How does a binder hold on to a surface where hydrophobic side chains lie among charged ones and exposed backbone? Covering nonpolar groups is generally favorable, but every polar group taken out of water needs a new partner. Here a nanobody meets that problem on a CpsD/CapB family tyrosine-protein kinase from a Chloroflexota bacterium.

The target, possibly a single domain of that protein: MHQVQSVPWHEVIGINGQFGLPTQVLDACRSTSLRIGGPRLTTVGVTSAIRGEGRSMVAQALALIQANDYRRRVVLLELDLENPALAEQLRLAARPGLAELAQGSSAMSEVLQPFGPRLAAITAGASLPAAGAGILEQLRGGVLRAVQQEADVVVMDLPPLITSPYGRQAAQMAEQLVMVIRAGITPLPRVKEAIDSVSPAPAILLNGVHSSLPRWMQTLLSV

The starting nanobody: DVQLQESGGGSVQAGGSLTLSCTASGLDLIYNLLGWYRQAPGKERELIATINYYGRTNYKDSVQGRFIITRDNTGDNTKSTVTLQMNRLKPEDTAVYYCNTKPGLWSPDTWGQGTRVTVSS

Modelled complex:
């Protein structure tokens, strides 16, 4: 195993509990990364049943793990077109991004924004909510292939499965799917509905957990 | 796999004009930024102009206003012709001119073979 030297970009982008990400989330993401393919992973989508579950935080953590722990070149791709947040969270330009790439108004080299060693992001860009179906169609039609040629792995920050009209379609783009759940907070019927809406079943990642859950339940939910 | 072929180089007197052409062929050219670099004798290769699929351009300051880059694409996105109209040429513009595409951030650029431009005083 080769460990990459820590870079101060965590402090700039504020994505780590020591440097913007909680240690528990990083540990869960390391375990999840091994389960979904480790160094052989090519695409992963991070989603949830509903909003507010921590999808973007988990997507950033998985990207960091792939870049630092596995020394892979990672593109973090924002597909939450209705509520984009990646530019603000990573202190990047909001535009141009995926919308402009999909429309051909910007080239790949114009939308890729580095934010750390072996880490680059593509923001949602100037997407309108109604444009989402067209952007997803362009992803399927060639944009995703072009993004995949730039990186060893693509991490997709997806919209929620239940509360977004694009959630299920966007999830189909990923080879592997991770679903984030706020343990003890997200209504279980919503979790079940989201799991049932995709095939194969997603890897589950618990977010926001105190150690208040019984150990047997923690083991059961950590898949 | 993008293929690039330049043409149009030659010799001209200072103050004259030349037009360079580059034919690009490959898949998904819509995502590729195309451009021109030049390399004068004993100097490093320098970027002089870029153009994206829909015609947005950028120029190096030293050629702004004298050089015009244009791009014409086939409807199936498999071929583009990029043209560099060079006006009011100076001896300092003498160089080998290379067509280039930059696919992204980490993928290597693709280069043409180069076309020589000589500007006599």
């Amino acid at each position: 195993m080769h460990q990459v030297q820590s870079v101060p970009w965590h402090e700039v982008i504020g994505i780590n509990g020591q440097f913007g990400l909680p240690t528990q989330v990083l540990d869960a993401c390391r375990s999840t990364s091994l389960r979904i393919g480790g160094p052989r992973l090519t695409t992963v989508g991070v989603t949830s049943a509903i909003r507010g579950e921590g999808r973007s935080m988990v997507a950033q953590a998985l990207a960091l793990i792939q870049a630092n722990d596995y020394r892979r070149r990672v593109v973090l791709l924002e597909l939450d077109l209705e509520n984009p947040a990646l530019a603000e969270q990573l202190r990047l330009a909001a535009r141009p991004g995926l919308a402009e790439l999909a429309q051909g108004s910007s080239a790949m080299s114009e939308v890729l924004q580095p934010f750390g060693p072996r880490l680059a992001a593509i923001t949602a860009g100037a997407s309108l909510p109604a444009a989402g179906a067209g952007i997803l169609e362009q992803l399927r039609g060639g944009v995703l292939r072009a993004v995949q040629q730039e990186a060893d792995v693509v991490v997709m920050d997806l919209p929620p499965l239940i509360t977004s009209p694009y959630g299920r379609q966007a999830a189909q783009m990923a080879e592997q799917l991770v679903m984030v759940i706020r343990a003890g907070i997200t209504p279980l019927p919503r979790v079940k509905e989201a799991i049932d809406s995709v095939s194969p079943a997603p890897a589950i990642l618990l977010n926001g957990v105190h150690s208040s859950l019984p150990r047997w339940m923690q083991t059961l939910l950590s898949v | 796999d993008v293929q690039l072929q330049e043409s149009g180089g030659g010799s001209v007197q200072a103050g004259g004009s030349l037009t360079l052409s580059c034919t690009a062929s490959g898949l998904d050219l819509i995502y590729n930024l195309l451009g021109w670099y030049r390399q004068a004798p004993g100097k490093e290769r320098e970027l002089i102009a870029t153009i994206n699929y829909y015609g947005r351009t950028n120029y190096k300051d030293s050629v702004q206003g004298r050089f015009i880059i244009t791009r014409d694409n086939t409807g199936d996105n498999t071929k583009s012709t990029v043209t560099l109209q060079m006006n009011r040429l100076k001896p300092e513009d003498t160089a080998v001119y290379y067509c280039n595409t930059k696919p992204g951030l980490w993928s290597p650029d693709t280069w043409g073979q180069g076309t020589r431009v000589t500007v006599s005083s």

Every structure and binding effect here is computed, not measured. Residues are numbered sequentially along each chain, without an antibody scheme. Each candidate is made from, and compared with, the best design so far, called the reference.

With Tyr31 to Lys in the binder's CDR1, does the candidate retain, exceed or fall short of the reference's binding?

Prediction: It falls far short. Tyr31 rests against the target's Leu101, Gly142, Val143 and Ala146, and its backbone hydrogen bonds to that of target Met108. With lysine, no reliable pose emerges. Presumably a flexible, charged chain cannot replace a ring on this nonpolar patch.

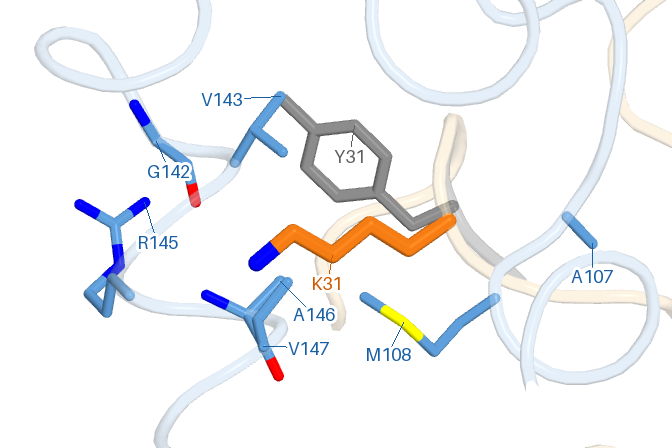
Tyr31 to Lys, overlaid on the earlier pose, with the old side chain gray, the new one orange, and target residues including Met108, Val143 and Ala146 blue. Here and below, any dashes link polar atoms that lie close in one sampled model; some don't hold up in repeat predictions, and the text doesn't count them.

What does Gly104 to Ser in the binder's CDR3 do to binding?

Prediction: Negative, and strongly so. The glycine's backbone hydrogen bonds to target Glu150, whereas the serine candidate cannot be placed with confidence. The loop may need glycine's small size or its unusual backbone angles.

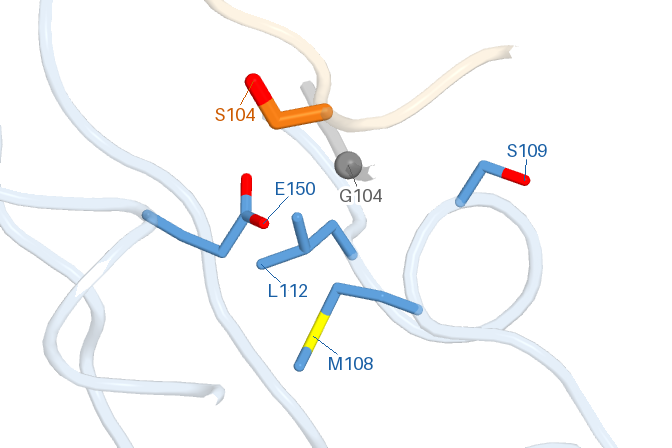
Binder Gly104 to Ser, beside target Met108, Ser109, Leu112 and Glu150.

Should we prioritize Asp28 to Met in CDR1 when choosing binders to make?

Prediction: Yes, binding rises. Asp28 forms a salt bridge with target Arg145; methionine instead lies along the target's Arg145, Ala146 and Gln149. This broader packing appears to outweigh losing both the ion pair and binder Ile30's contact with target Gly104. Met28 joins the reference.

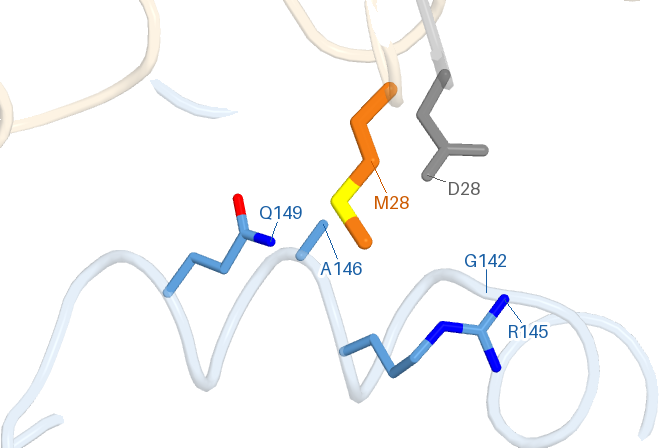
Asp28 to Met, beside target Arg145, Ala146 and Gln149.

Does a binder with Gly104 to Asp match, exceed or fall short of this new reference?

Prediction: It falls far short. The glycine now only grazes the target's Met108, Ser109, Leu112 and Glu150, yet aspartate leaves no dependable pose. Repulsion from Glu150 could contribute, but neutral serine also fails, so space or backbone shape is the likelier explanation.

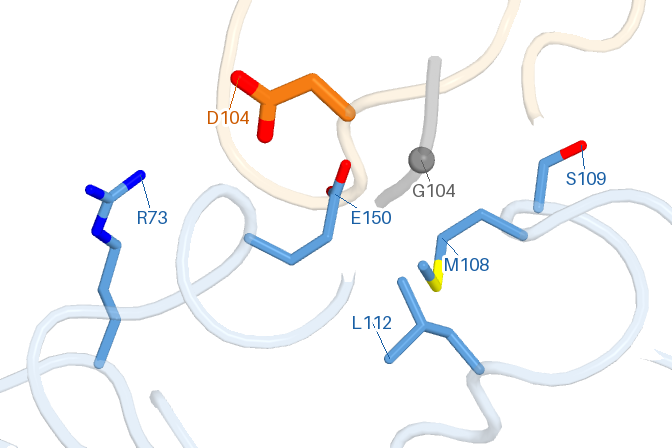
Binder Gly104 to Asp, with target Arg73, Met108, Leu112 and Glu150.

What is the effect on binding of Leu33 to Ser in CDR1?

Prediction: Strongly negative. Leucine sits against target Ala107 and Glu110, while serine merely brushes Ala107 and Ser109. Binder Lys102 also loses its contact with target Ser109, and binder Trp106 its backbone hydrogen bond to target Glu150. Leucine's bulk may therefore both cover the target and support CDR3.

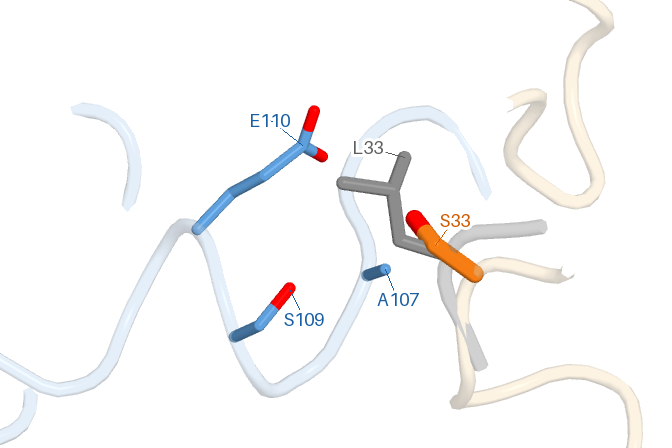
Leu33 to Ser, beside target Ala107, Ser109 and Glu110.

Does Lys102 to Gly in CDR3 deserve priority?

Prediction: No, binding falls. Lysine leans on target Ser109; glycine makes no lasting contact, and the binder adopts a different pose. Removing the side chain plausibly costs packing and loosens the loop.

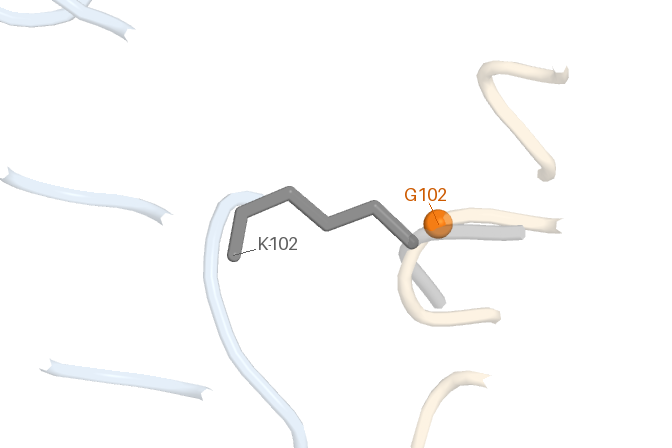
Lys102 to Gly, with the old binder overlaid on the new pose and no target residue near enough to draw.

With Leu33 to Trp and Trp106 to Asp together, does the binder keep, exceed or fall short of the reference's binding?

Prediction: It falls far short. In the reference, Leu33 meets target Ala107 and Glu110, while Trp106 in CDR3 spreads across the target's Arg73, Val74, Arg118, Leu119 and Ala120. The candidate has no trustworthy pose. Losing the broad indole surface could explain this, as could crowding at position 33; the pair cannot tell us which.

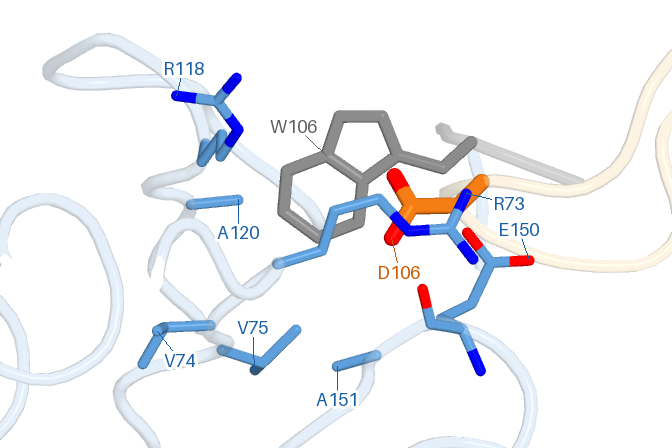
Trp106 to Asp, overlaid on the earlier pose, among target Arg73, Val74, Arg118 and Ala120.

How does Pro103 to Gly in CDR3 affect binding?

Prediction: Negatively. Proline only skims target Met108, Ser109 and Glu150, and glycine skims just Ser109. Further along the loop, however, binder Leu105 loses its backbone hydrogen bond to target Glu150, and Trp106 loses contact with target Val74 and Leu119. Proline's rigidity probably positions these neighbors.

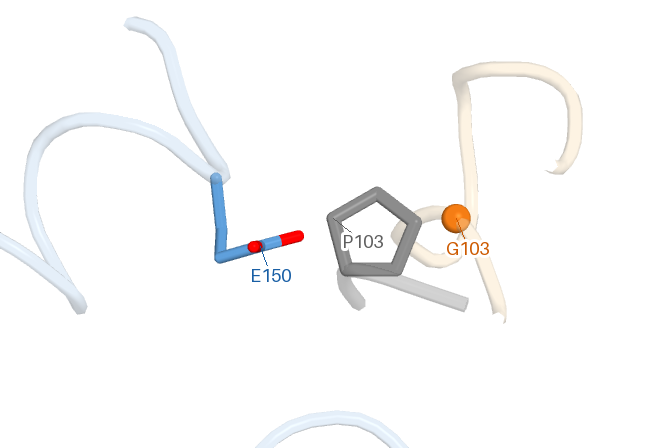
Pro103 to Gly, near target Glu150.

Should we prioritize Asn52 to Pro in CDR2?

Prediction: Yes, binding rises. Asparagine hydrogen bonds to the backbone of target Ser105; proline instead nestles against Ser105 and Ser106. New hydrogen bonds join the backbones of binder Tyr54 and target Gly104, and the backbone of binder Ser107 to target Glu150. The ring may stabilize a loop shape that suits this surface. Pro52 is carried forward.

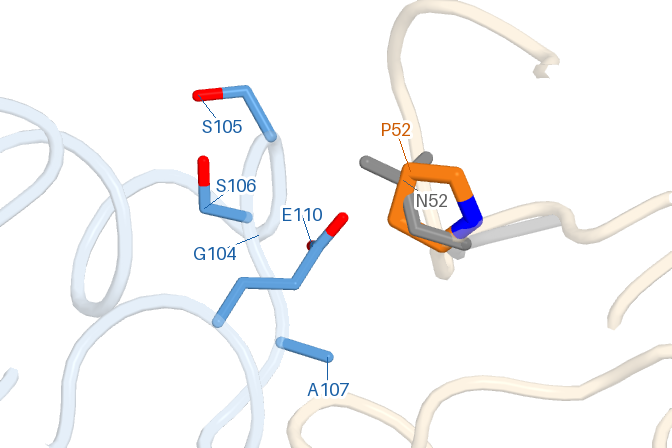
Asn52 to Pro, beside target Gly104, Ser105 and Ser106.

Does Ser107 to Val in CDR3 retain, exceed or fall short of the reference's binding?

Prediction: It roughly retains it. Valine keeps the backbone hydrogen bond to target Glu150 and trades serine's side-chain bond for packing against the same residue, while binder Trp106 loses contact with target Val75. The changes seem to balance, and the reference keeps serine.

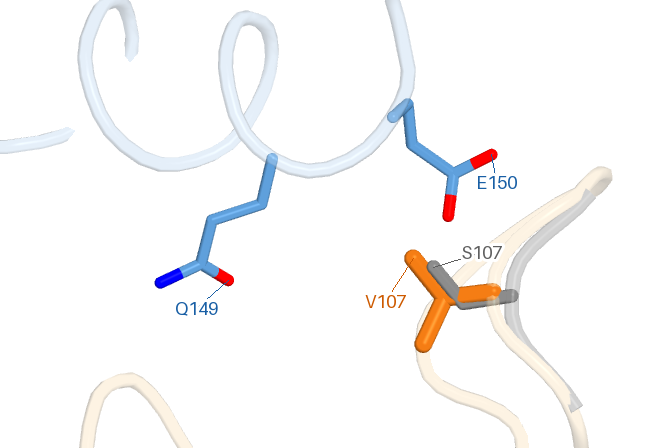
Ser107 to Val, beside target Gln149 and Glu150.

What is the joint effect on binding of Leu34 to Met in CDR1 and Thr57 to Ala in CDR2?

Prediction: Positive. Neither position steadily touches the target, before or after, although binder Ser107 gains a hydrogen bond to the backbone of target Gln149. The contacts do not explain how the gain arises, and neither substitution can be credited alone. Both enter the reference.

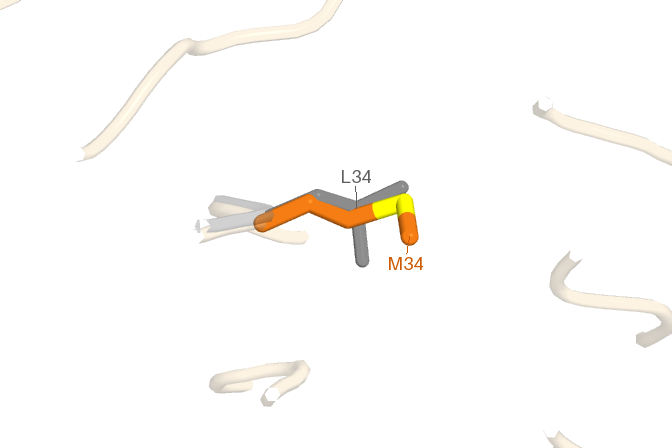
Leu34 to Met, with no target residue close enough to show.

Is a binder combining Tyr31 to Asp with Asn58 to Glu worth prioritizing?

Prediction: No, binding falls sharply. Tyr31 covers its nonpolar patch and now also hydrogen bonds to the backbone of target Val143, whereas Asn58 in CDR2 hardly reaches target Glu110. The candidate finds no convincing pose. The earlier lysine result makes losing tyrosine the likelier cause, though Glu58 is not tested alone.

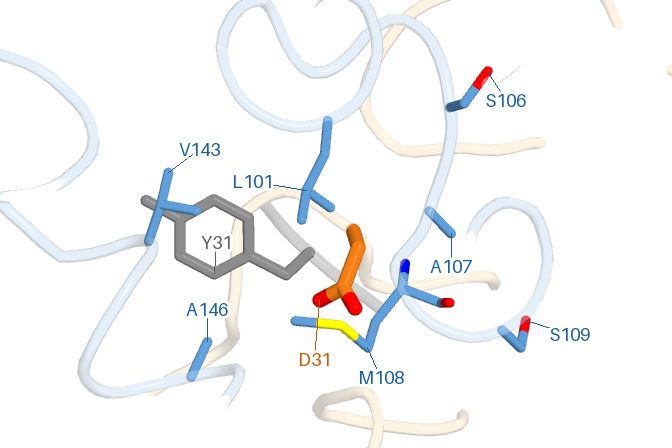
Tyr31 to Asp, overlaid on the earlier pose, with target Leu101, Met108, Val143 and Ala146.

With Tyr31 to Glu and Tyr54 to Phe, does the binder equal, exceed or fall short of the reference?

Prediction: It falls far short. No pose is reliable enough to read new contacts from. Tyr54 uses packing and a backbone hydrogen bond to hold target Gly104, and phenylalanine could in principle keep both. Suspicion thus falls on putting a charge where Tyr31 meets target Leu101 and Val143, although the two effects are not separated.

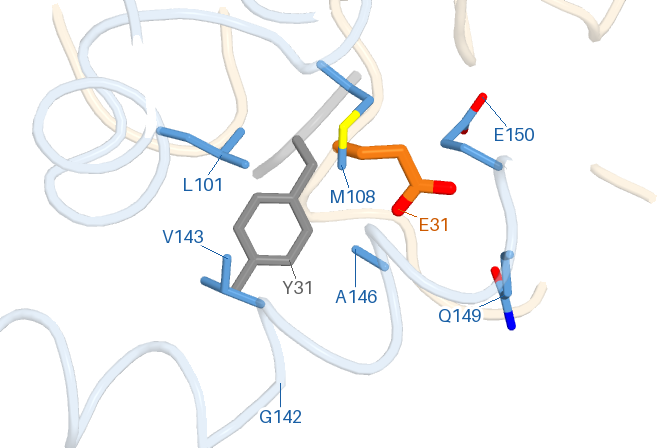
Tyr31 to Glu, among target Leu101, Gly142, Val143 and Ala146.

What do Lys102 to Gln and Leu105 to Met in CDR3 do to binding?

Prediction: Neutral. Glutamine hydrogen bonds to target Ser109, where lysine simply packs. Methionine preserves leucine's contacts with target Leu112 and Pro114 and its backbone bond to Glu150, and also reaches Ala120. Added contacts need not make a better design, and the reference stands.

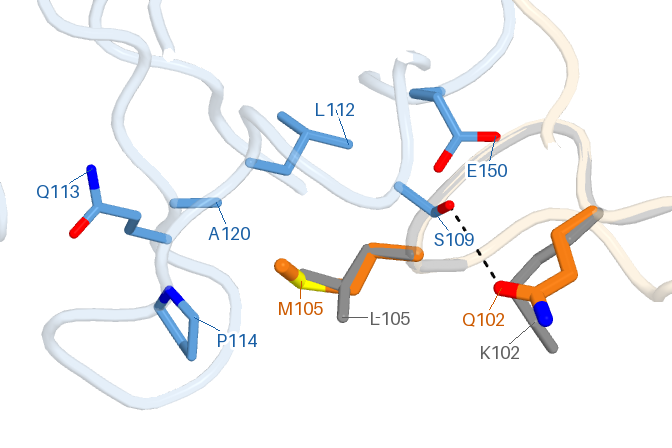
Lys102 to Gln and Leu105 to Met, with target Ser109, Leu112, Pro114 and Ala120.

Should Gly55 to Thr in CDR2 be a priority?

Prediction: No, binding falls. Glycine lightly touches target Gly104 and Ser105, and threonine presses against Ser105. But binder Ile30 loses its contact with target Gly104, which it has regained in the reference, and binder Ser107 loses its bond to target Gln149 and its backbone bond to Glu150. The branched side chain may nudge the binder out of alignment.

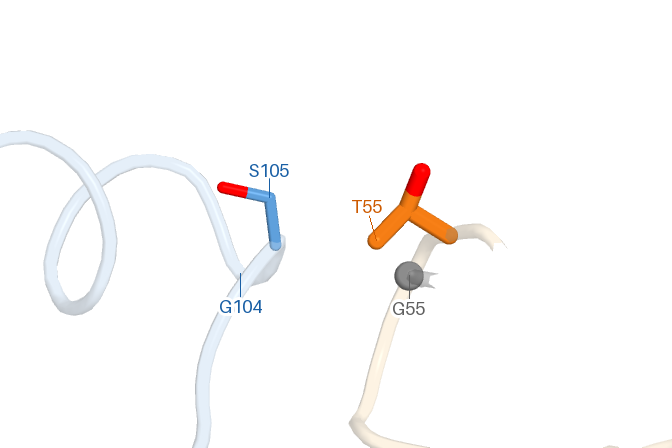
Gly55 to Thr, beside target Gly104 and Ser105.

The best design overall carries Asp28 to Met, Leu34 to Met, Asn52 to Pro and Thr57 to Ala. It is predicted to be a far better binder than the starting nanobody, with a confidently modelled interface.

Its sequence: DVQLQESGGGSVQAGGSLTLSCTASGLMLIYNLMGWYRQAPGKERELIATIPYYGRANYKDSVQGRFIITRDNTGDNTKSTVTLQMNRLKPEDTAVYYCNTKPGLWSPDTWGQGTRVTVSS

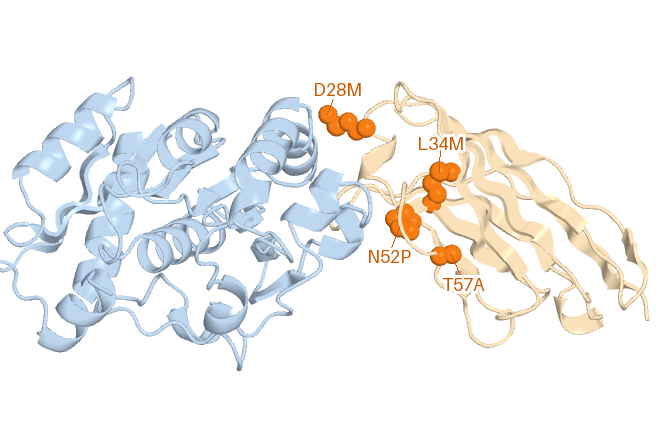
The final complex, with the target pale blue, the binder pale orange, and side chains that differ from the start as orange spheres.

What, then, does this target want? The predictions favor an aromatic ring at binder position 31, where tyrosine covers target Leu101, Gly142, Val143 and Ala146. In the binder's CDR3, Leu105 and Trp106 supply further nonpolar surface and join Ser107 in hydrogen bonding to target Glu150, apparently positioned by rigid Pro103 and tiny Gly104. Around these, the predictions favor packing from the binder's Met28, Leu33 and Pro52, and a long side chain at 102. Met34 and Ala57 are favored as a pair, while Val107, or Gln102 together with Met105, is merely tolerated.

On the binder, the predictions argue against a charge at 31, shrinking Leu33, glycine at 102 or 103, and adding side chains at Gly55 or Gly104. Replacing Trp106 also looks risky, although that evidence comes only from a double substitution.